Engineer: A tyrosine set between a lysine and an aspartate near the C terminus marks this site on peptide deformylase from the Parcubacteria group.

The target sequence is: MPLITGATTDILLKQTERVKDPLAKEIQTLLPEMIETMHKEKGVGLAAPQINLSLRLAVAEVDGEALYLINPEITSYSQEKILFEEGCLSLPGEFFPIIRSEEVTVRYQNEKGLPKKLRATGLLAIVIQHEVDHLDGILIANRYQKQQKQKHKPLNKKYDRLA

The starting minibinder, 74 residues long, is: MRYLLEKLKEFGGKPVLVIYVENLEEALEKLEKYKGYKNIIVFIKSEKEVEKTYERLAKELEPRKVIFFKAKEN

Computed backbone of the complex, before any changes:
């Protein structure tokens, strides 16, 4: 499926609609197509807005395990963070150092329409937060811009390197 | 965050665990808890230990790359 690109492209910047019926034929046909598109583009995550669908639906694959995120909601964020240089299939050739929680808990419906609760850490936690951001109309460019603004506060000089 | 972003280049773009601790004791506890992470930045809120102690510790933790920061008193 063709990718939507551009930091100012409207569908990438708005809230998605919930999937009403995960078992609907349209959804069940879409899930394997999203996985295929993600693989073809050599991504580890893909959100429906990136293929021109304003649906609260994403897919991820870390360490060969596919994850289907229908109507996902992150219910907790760890205090511990990961700083990682993230790329986005909708922002080709751009990479940004982004701060994510090291661990999240996400509630979602799987590919069989069953409610699930997942405690994810590390790279999987990063991917989940990245894809859920897409479903909320947030790009890594937006997060990076917010992070850069914090360096202009007087308090940004509050830490000294010990070693 | 400016320091943090600049320090990401020191890690070659690899993921960096960022932890916030009160003191050295909590830092050591969390470094053990997150033993699987090879690149860590530690922000210490309140610490009495001298810089030399942290330099020795960072060396002892190799090949894990651990960078320590402490809050300024001013």
């Amino acid at each position: 499926m063709p990718l939507i690109t551009g930091a100012t492209t409207d569908i990438l910047l708005k809230q998605t609609e919930r999937v009403k019926d995960p078992l609907a034929k349209e959804i069940q046909t879409l899930l394997p197509e999203m996985i295929e598109t993600m693989h073809k583009e050599k991504g580890v995550g893909l959100a429906a807005p990136q293929i021109n669908l304003s649906l609260r639906l994403a897919v991820a694959e870390v360490d060969g395990e596919a994850l289907y995120l229908i109507n996902p909601e992150i219910t907790s964020y760890s205090q511990e963070k990961i700083l990682f240089e993230e790329g986005c299939l909708s922002l080709p050739g751009e990479f940004f150092p982004i701060i994510r929680s090291e661990e999240v808990t996400v509630r979602y419906q799987n590919e069989k329409g069953l409610p699930k609760k997942l405690r994810a850490t590390g790279l999987l936690a990063i991917v989940i937060q990245h894809e859920v951001d897409h479903l909320d109309g947030i790009l890594i460019a937006n997060r990076y811009q917010k992070q850069q603004k914090q360096k202009h506060k007087p308090l940004n000089k509050k830490y000294d390197r010990l070693a | 965050m400016r320091y943090l972003l600049e320090k990401l280049k020191e890690f070659g773009g690899k993921p960096v665990l960022v932890i916030y601790v009160e003191n050295l004791e909590e830092a050591l506890e969390k470094l053990e808890k997150y033993k699987g992470y090879k690149n860590i930045i530690v922000f210490i809120k309140s610490e009495k230990e001298v810089e030399k102690t942290y330099e020795r510790l960072a060396k002892e933790l190799e090949p894990r790359k651990v960078i320590f920061f402490k809050a300024k008193e001013n």

Analyst: All structures and outcomes here are computed, and only experiments could confirm them. Mutations are always in the binder, and the partners they touch belong to the target.

Engineer: The starting design has no reliable placement on the target, so its contacts are unknown. Does A71K, in strand 3, make it bind better?

Analyst: No, predicted binding stays about the same. The added positive charge still leaves the binder without a clear position, and the start remains the best design so far.

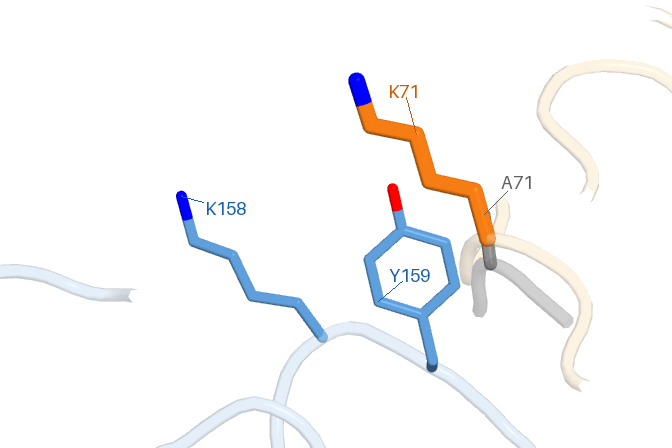
A71K with target K158 and Y159, showing the old side chain in gray, the new one in orange and target residues in blue. The close-ups each come from a single predicted structure, whose polar contacts are dashed; a bond that most other predictions lack is treated as absent in the text.

Engineer: What would you anticipate from Y34Q in helix 2 with F68K in strand 3?

Analyst: A predicted decline, so neither is kept. Two aromatic rings give way to polar side chains, but there is no dependable pose to explain the loss.

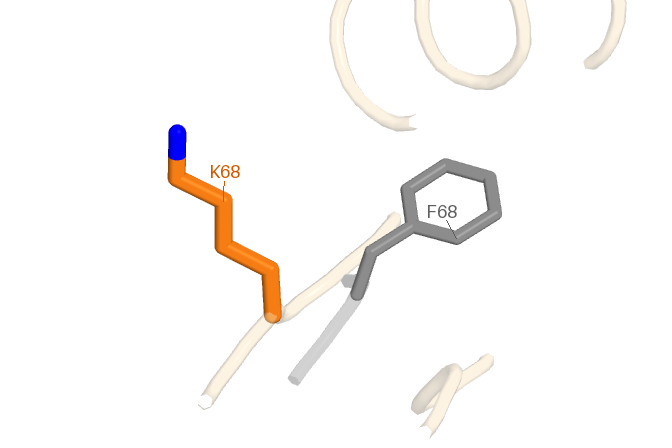
F68K, with the old binder laid onto the new pose and no target residue close enough to draw.

Engineer: How does Y34F with A71E fare against the start?

Analyst: It fares better in the predictions, and both mutations carry forward. The binder now has a defined position: F34 rests against target E80 and E102, while E71 forms a salt bridge with K157 and touches Y159. Glutamate plausibly suits this lysine-rich stretch, but the credit cannot be divided between the mutations.

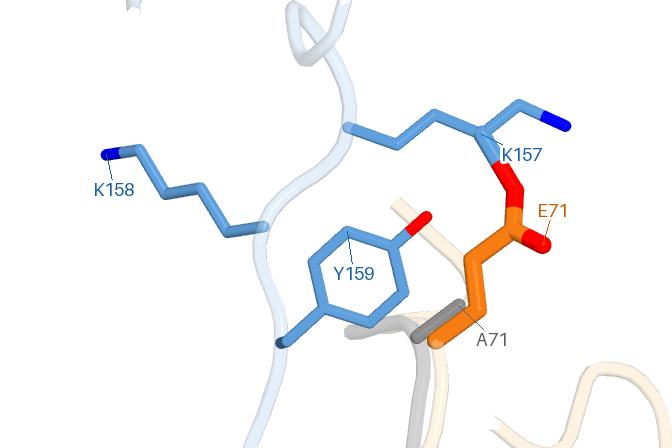
A71E with target K157, K158 and Y159.

Engineer: M1, in a loop, grazes target I99 and Q147. K70, in strand 3, has a backbone hydrogen bond with D160 and touches L162. Does M1F with K70R bind more tightly or more loosely?

Analyst: Neither; it is predicted to bind about as well, and is not kept. F1 lies against P97, I99, Y144, Q147 and Q148, and R70 adds a salt bridge with D160 to the lysine's contacts. These extra contacts bring no clear benefit.

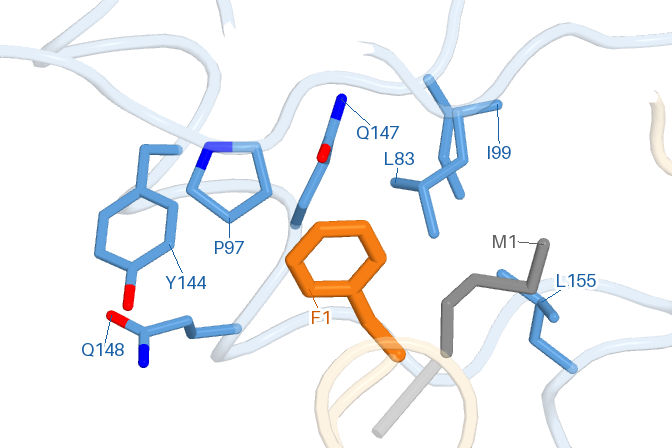
M1F with target P97, I99, Y144, Q147 and Q148 among the residues drawn.

Engineer: V18, in strand 1, touches target K81 and pairs with its backbone. Rate V18I: helps, hurts, or neutral?

Analyst: It helps predicted binding and joins the best design so far. I18 keeps the same contacts. Elsewhere, binder Y3 reaches L155, and binder K72 touches K157 and bonds to the N156 backbone, while E71 loses its salt bridge. Isoleucine suits a strand as valine does, and its extra carbon may adjust the fit.

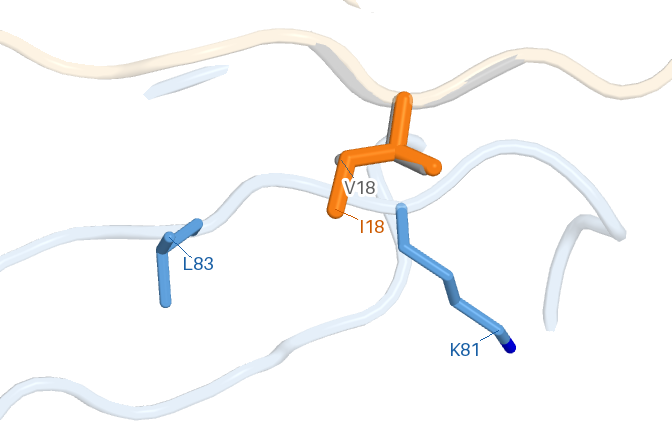
V18I with target K81 and L83.

Engineer: Y3, in helix 1, now touches target L155, while K70 pairs with the D160 backbone and lies against D160 and L162. What do you expect from Y3F with K70N?

Analyst: A decline in modelled binding. The binder shifts, F3 meets Y159 instead, and N70 has no lasting contact. The salt bridge from binder E10 to R161 also goes. Asparagine may support strand pairing poorly, though the missing tyrosine hydroxyl could matter too.

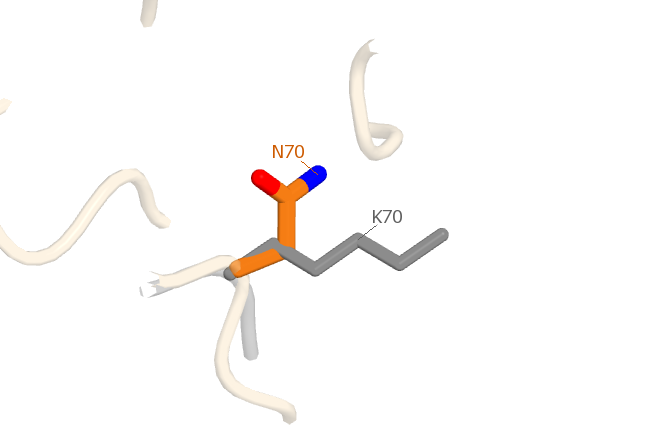
K70N, with the old binder laid onto the new pose and no target residue within drawing range.

Engineer: K7, in helix 1, sits near the like charge of target R161, and I19, in strand 1, rests on E80. How does K7H with I19D fare?

Analyst: Far worse, by prediction, with no reliable pose left. Aspartate beside E80 probably brings repulsion and weakens the strand, which could outweigh any relief near R161. Neither mutation is tested alone.

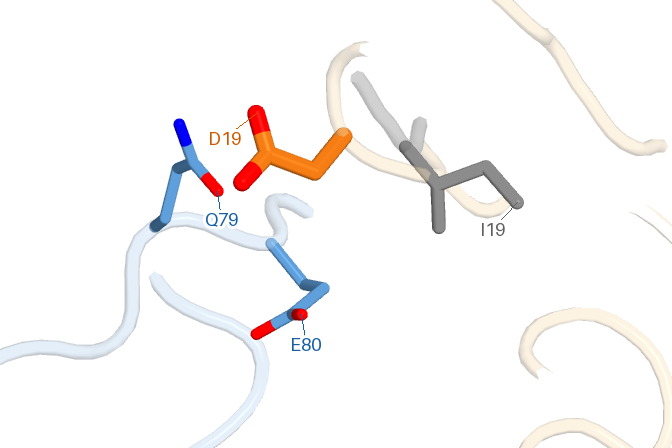
I19D laid onto the earlier design's pose, with target Q79 and E80.

Engineer: M1 touches target Q147, and V66, in strand 3, just brushes A163. Is binding tighter or looser with M1Q and V66D?

Analyst: Far looser, as computed, and the binder's position becomes uncertain. Since V66 has so little target contact, a charge there may instead disturb the binder's own fold, although M1Q may share the blame.

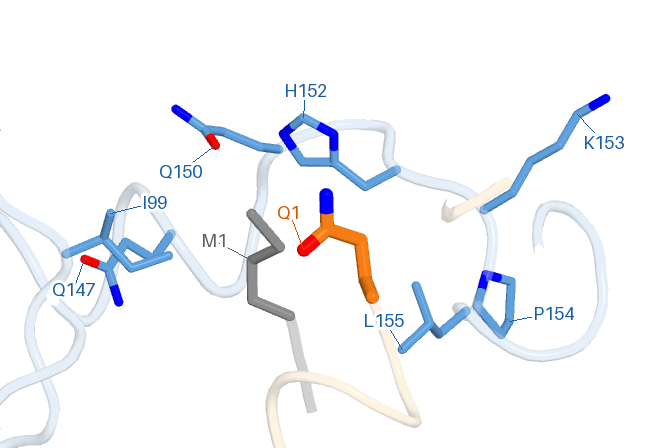
M1Q laid onto the earlier design's pose, with target residues including I99, Q147 and L155.

Engineer: F34 lies against target E80 and E102, and E71 against Y159. Does F34L with E71D help, hurt, or make no difference?

Analyst: It hurts predicted binding badly, leaving no trustworthy placement. One side chain stays hydrophobic and the other acidic, but both shrink, so shape or reach may matter at one or both positions.

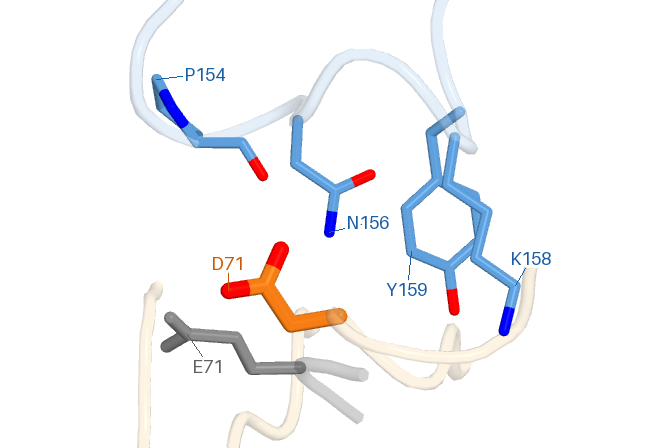
E71D with target P154, N156, K158 and Y159.

Engineer: L8, in helix 1, contacts target L83. Does L8R improve binding?

Analyst: No, it is predicted to bind far worse, and no clear pose remains. This mutation stands alone, so the loss belongs to position 8. A long, charged side chain probably cannot settle where two leucines meet.

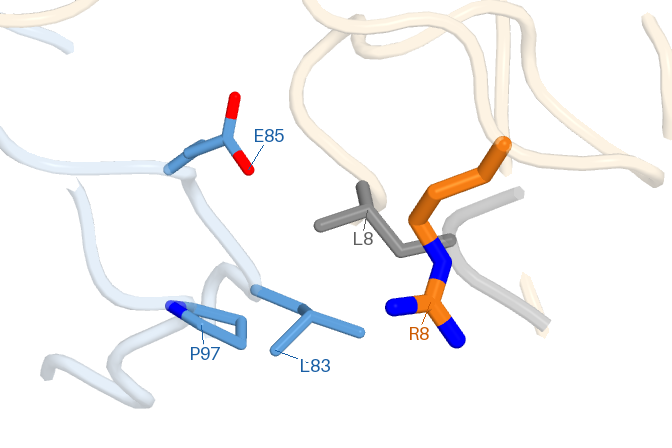
L8R laid onto the earlier design's pose, with target L83, E85 and P97.

Engineer: Y20, in strand 1, only skims target Q79 and Y159, and N74, at the binder's end, has no regular partner. What would you anticipate from Y20W with N74Q?

Analyst: A predicted improvement, and both carry forward. W20 lies against K81 and P154, while Q74 stays free. Binder E71 regains its salt bridge with K157, as Y3 leaves L155 and K72 leaves N156 and K157. The larger ring spanning two target segments is a plausible cause, but it is not isolated.

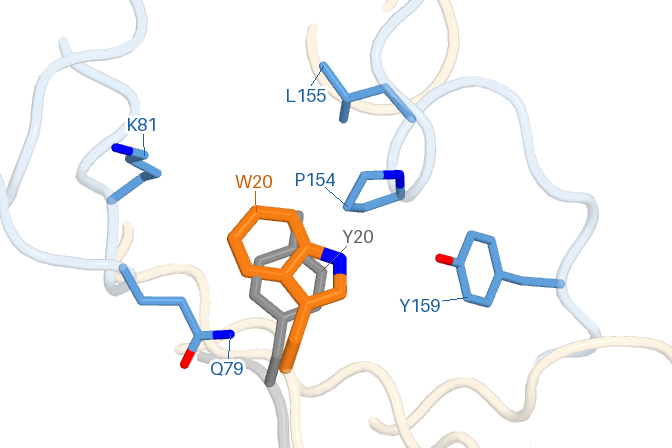
Y20W with target Q79, K81, P154, L155 and Y159.

Engineer: F34 still rests on the target's acidic E80 and E102. How does F34R compare with the best design so far?

Analyst: It fares worse in the model, even though R34 forms salt bridges with both glutamates. Binder L5, W20 and E71 lose their packing against Y144, P154 and K157, respectively. The bridges may not repay the cost of stripping water from the charges and losing the ring.

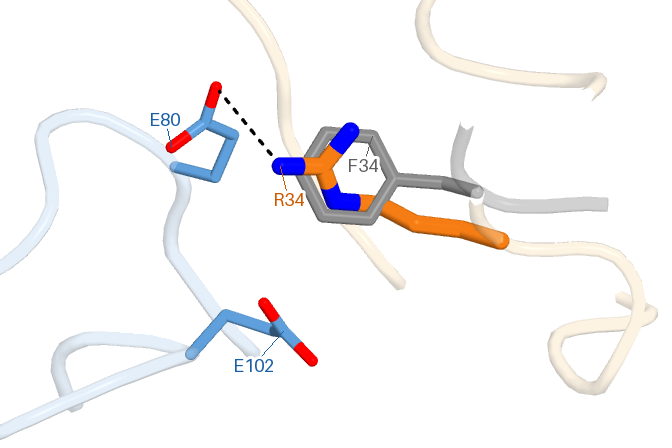
F34R with target E80 and E102.

Engineer: L4, in helix 1, touches target L155, and F43, in strand 2, touches Y159. Does L4I with F43L bind more tightly or more loosely?

Analyst: More loosely, by prediction. Both new residues keep the same partners, so the contacts do not explain it. Isoleucine's branching may suit the helix less well, or leucine may cover less of Y159.

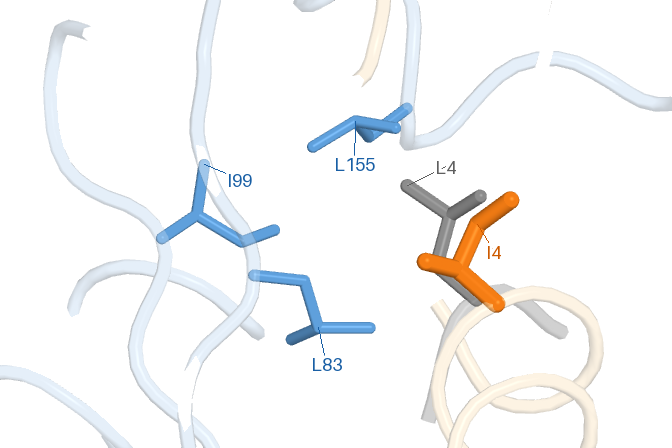
L4I with target L83, I99 and L155.

Engineer: F68, in strand 3, lies against target L162 and pairs with its backbone. How do you rate F68V?

Analyst: It hurts modelled binding. V68 loses steady contact and the binder moves. Its K30 now bonds to Q79 and its E51 and Y54 touch Y159, but the E10 salt bridge with R161 is lost. Valine generally favors strands, so the likelier problem is losing a ring that holds this strand against the target.

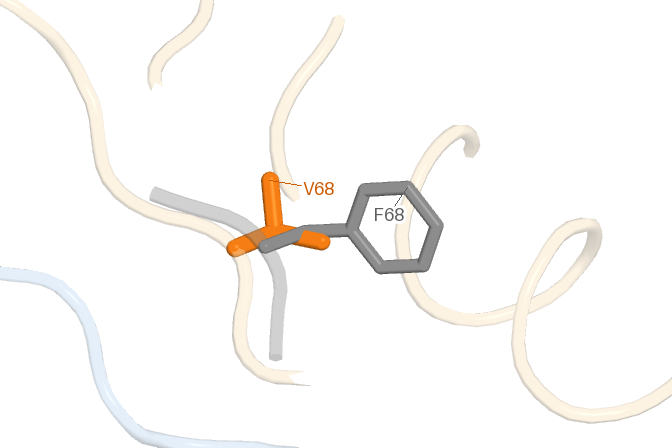
F68V, with the old binder laid onto the new pose and no target residue near enough to show.

Engineer: V16, in strand 1, pairs with the backbone of target L83, as F68 does with L162. Does V16I with F68R bind better?

Analyst: No, predicted binding is worse. I16 keeps its backbone bond and adds packing with L83, but R68 merely grazes R161. The pose changes, with binder M1 leaving I99 and Q147 for V44, G45 and F84. Every tested replacement of F68 accompanies a decline, which points to the lost ring, though V16I is not cleared.

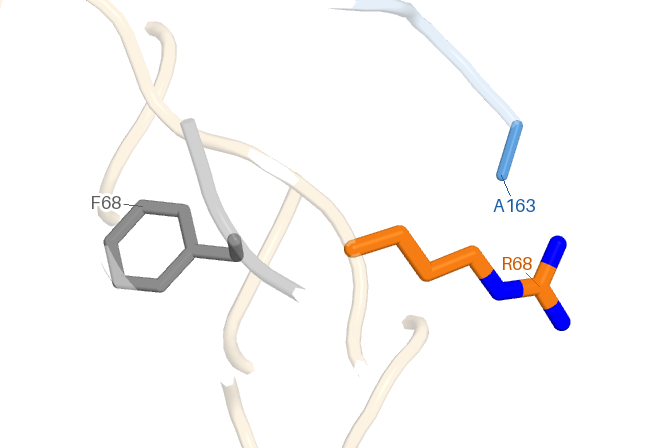
F68R with target A163, the old binder laid onto the new pose.

Engineer: R2, in the opening loop, has no stable target contact. What do you expect from R2N?

Analyst: An improvement in computed binding, so it is kept. N2 rests against Y144 and hydrogen-bonds to it. Binder Y3 touches L155 and bonds to its backbone, and L4 reaches L83, while M1 leaves I99 and Q147 and L5 leaves Y144. A short, neutral amide seems to seat the start of helix 1 better.

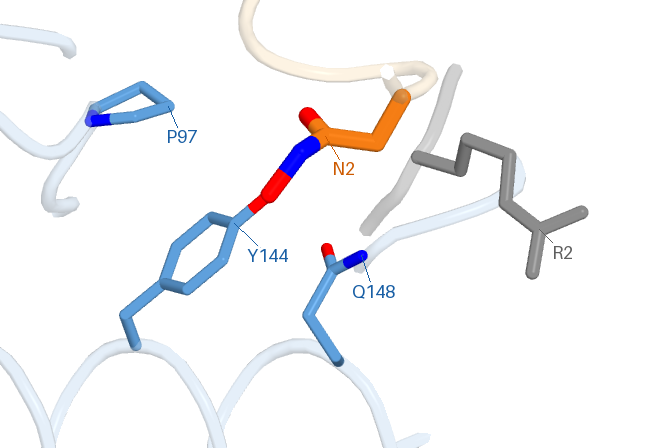
R2N with target P97, Y144 and Q148, the old binder laid onto the new pose.

Engineer: With N2 in place, F34 still touches target E80 and E102. How does F34R fare in this trial?

Analyst: It again fares worse in the predictions. Both salt bridges form, but binder L4 loses L83 and P97. A decline in two backgrounds suggests that a flat, nonpolar ring fits here better than a complementary charge.

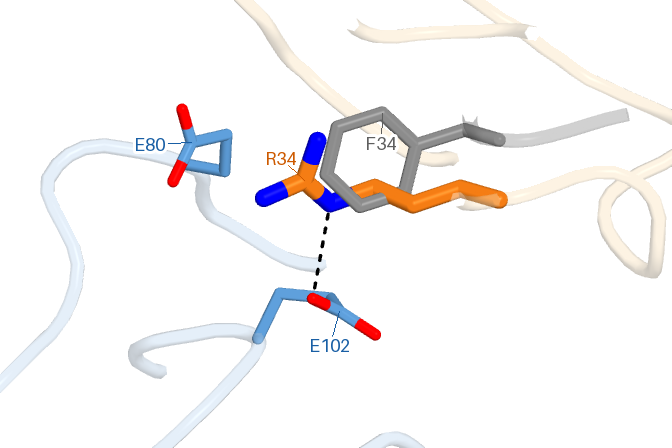
F34R beside target E80 and E102.

Engineer: Which design is best overall?

Analyst: The one carrying R2N, V18I, Y20W, Y34F, A71E and N74Q. It is predicted to bind far better than the start, with a confidently modelled interface.

Its sequence is: MNYLLEKLKEFGGKPVLIIWVENLEEALEKLEKFKGYKNIIVFIKSEKEVEKTYERLAKELEPRKVIFFKEKEQ

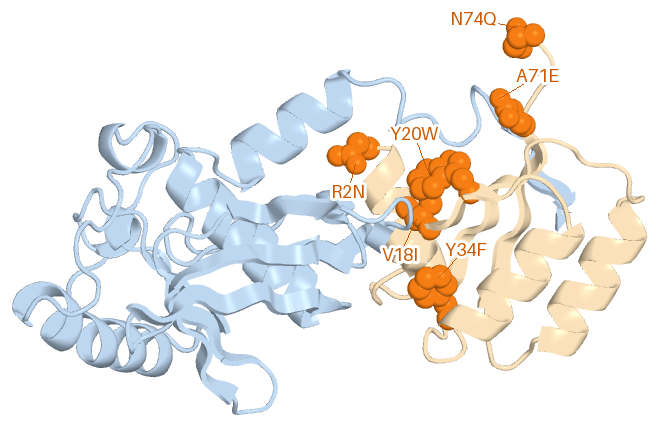
The final complex, with the target pale blue, the binder pale orange and side chains that differ from the start as orange spheres.

Engineer: What does this target want from a binder?

Analyst: The predictions favor backbone pairing along two target strands. Binder V16 and I18 pair with L83 and K81, while binder F68, K70 and K72 pair along the stretch from K158 to A163.

Around that frame they favor hydrophobic side chains: leucine at 8 against L83, isoleucine at 18 against K81, and phenylalanine both at 68 against L162 and at 34 over E80 and E102. Position 2 does well with asparagine bonding to Y144. Tryptophan at 20 and glutamate at 71 are supported only as members of paired mutations, as is keeping binder Y3, L4, F43 and K70.

They disfavor arginine at 8 or 34, losing the ring at 68 and, less certainly, aspartate at strand positions 19 and 66. On this target, added salt bridges or contacts do not by themselves mean better predicted binding.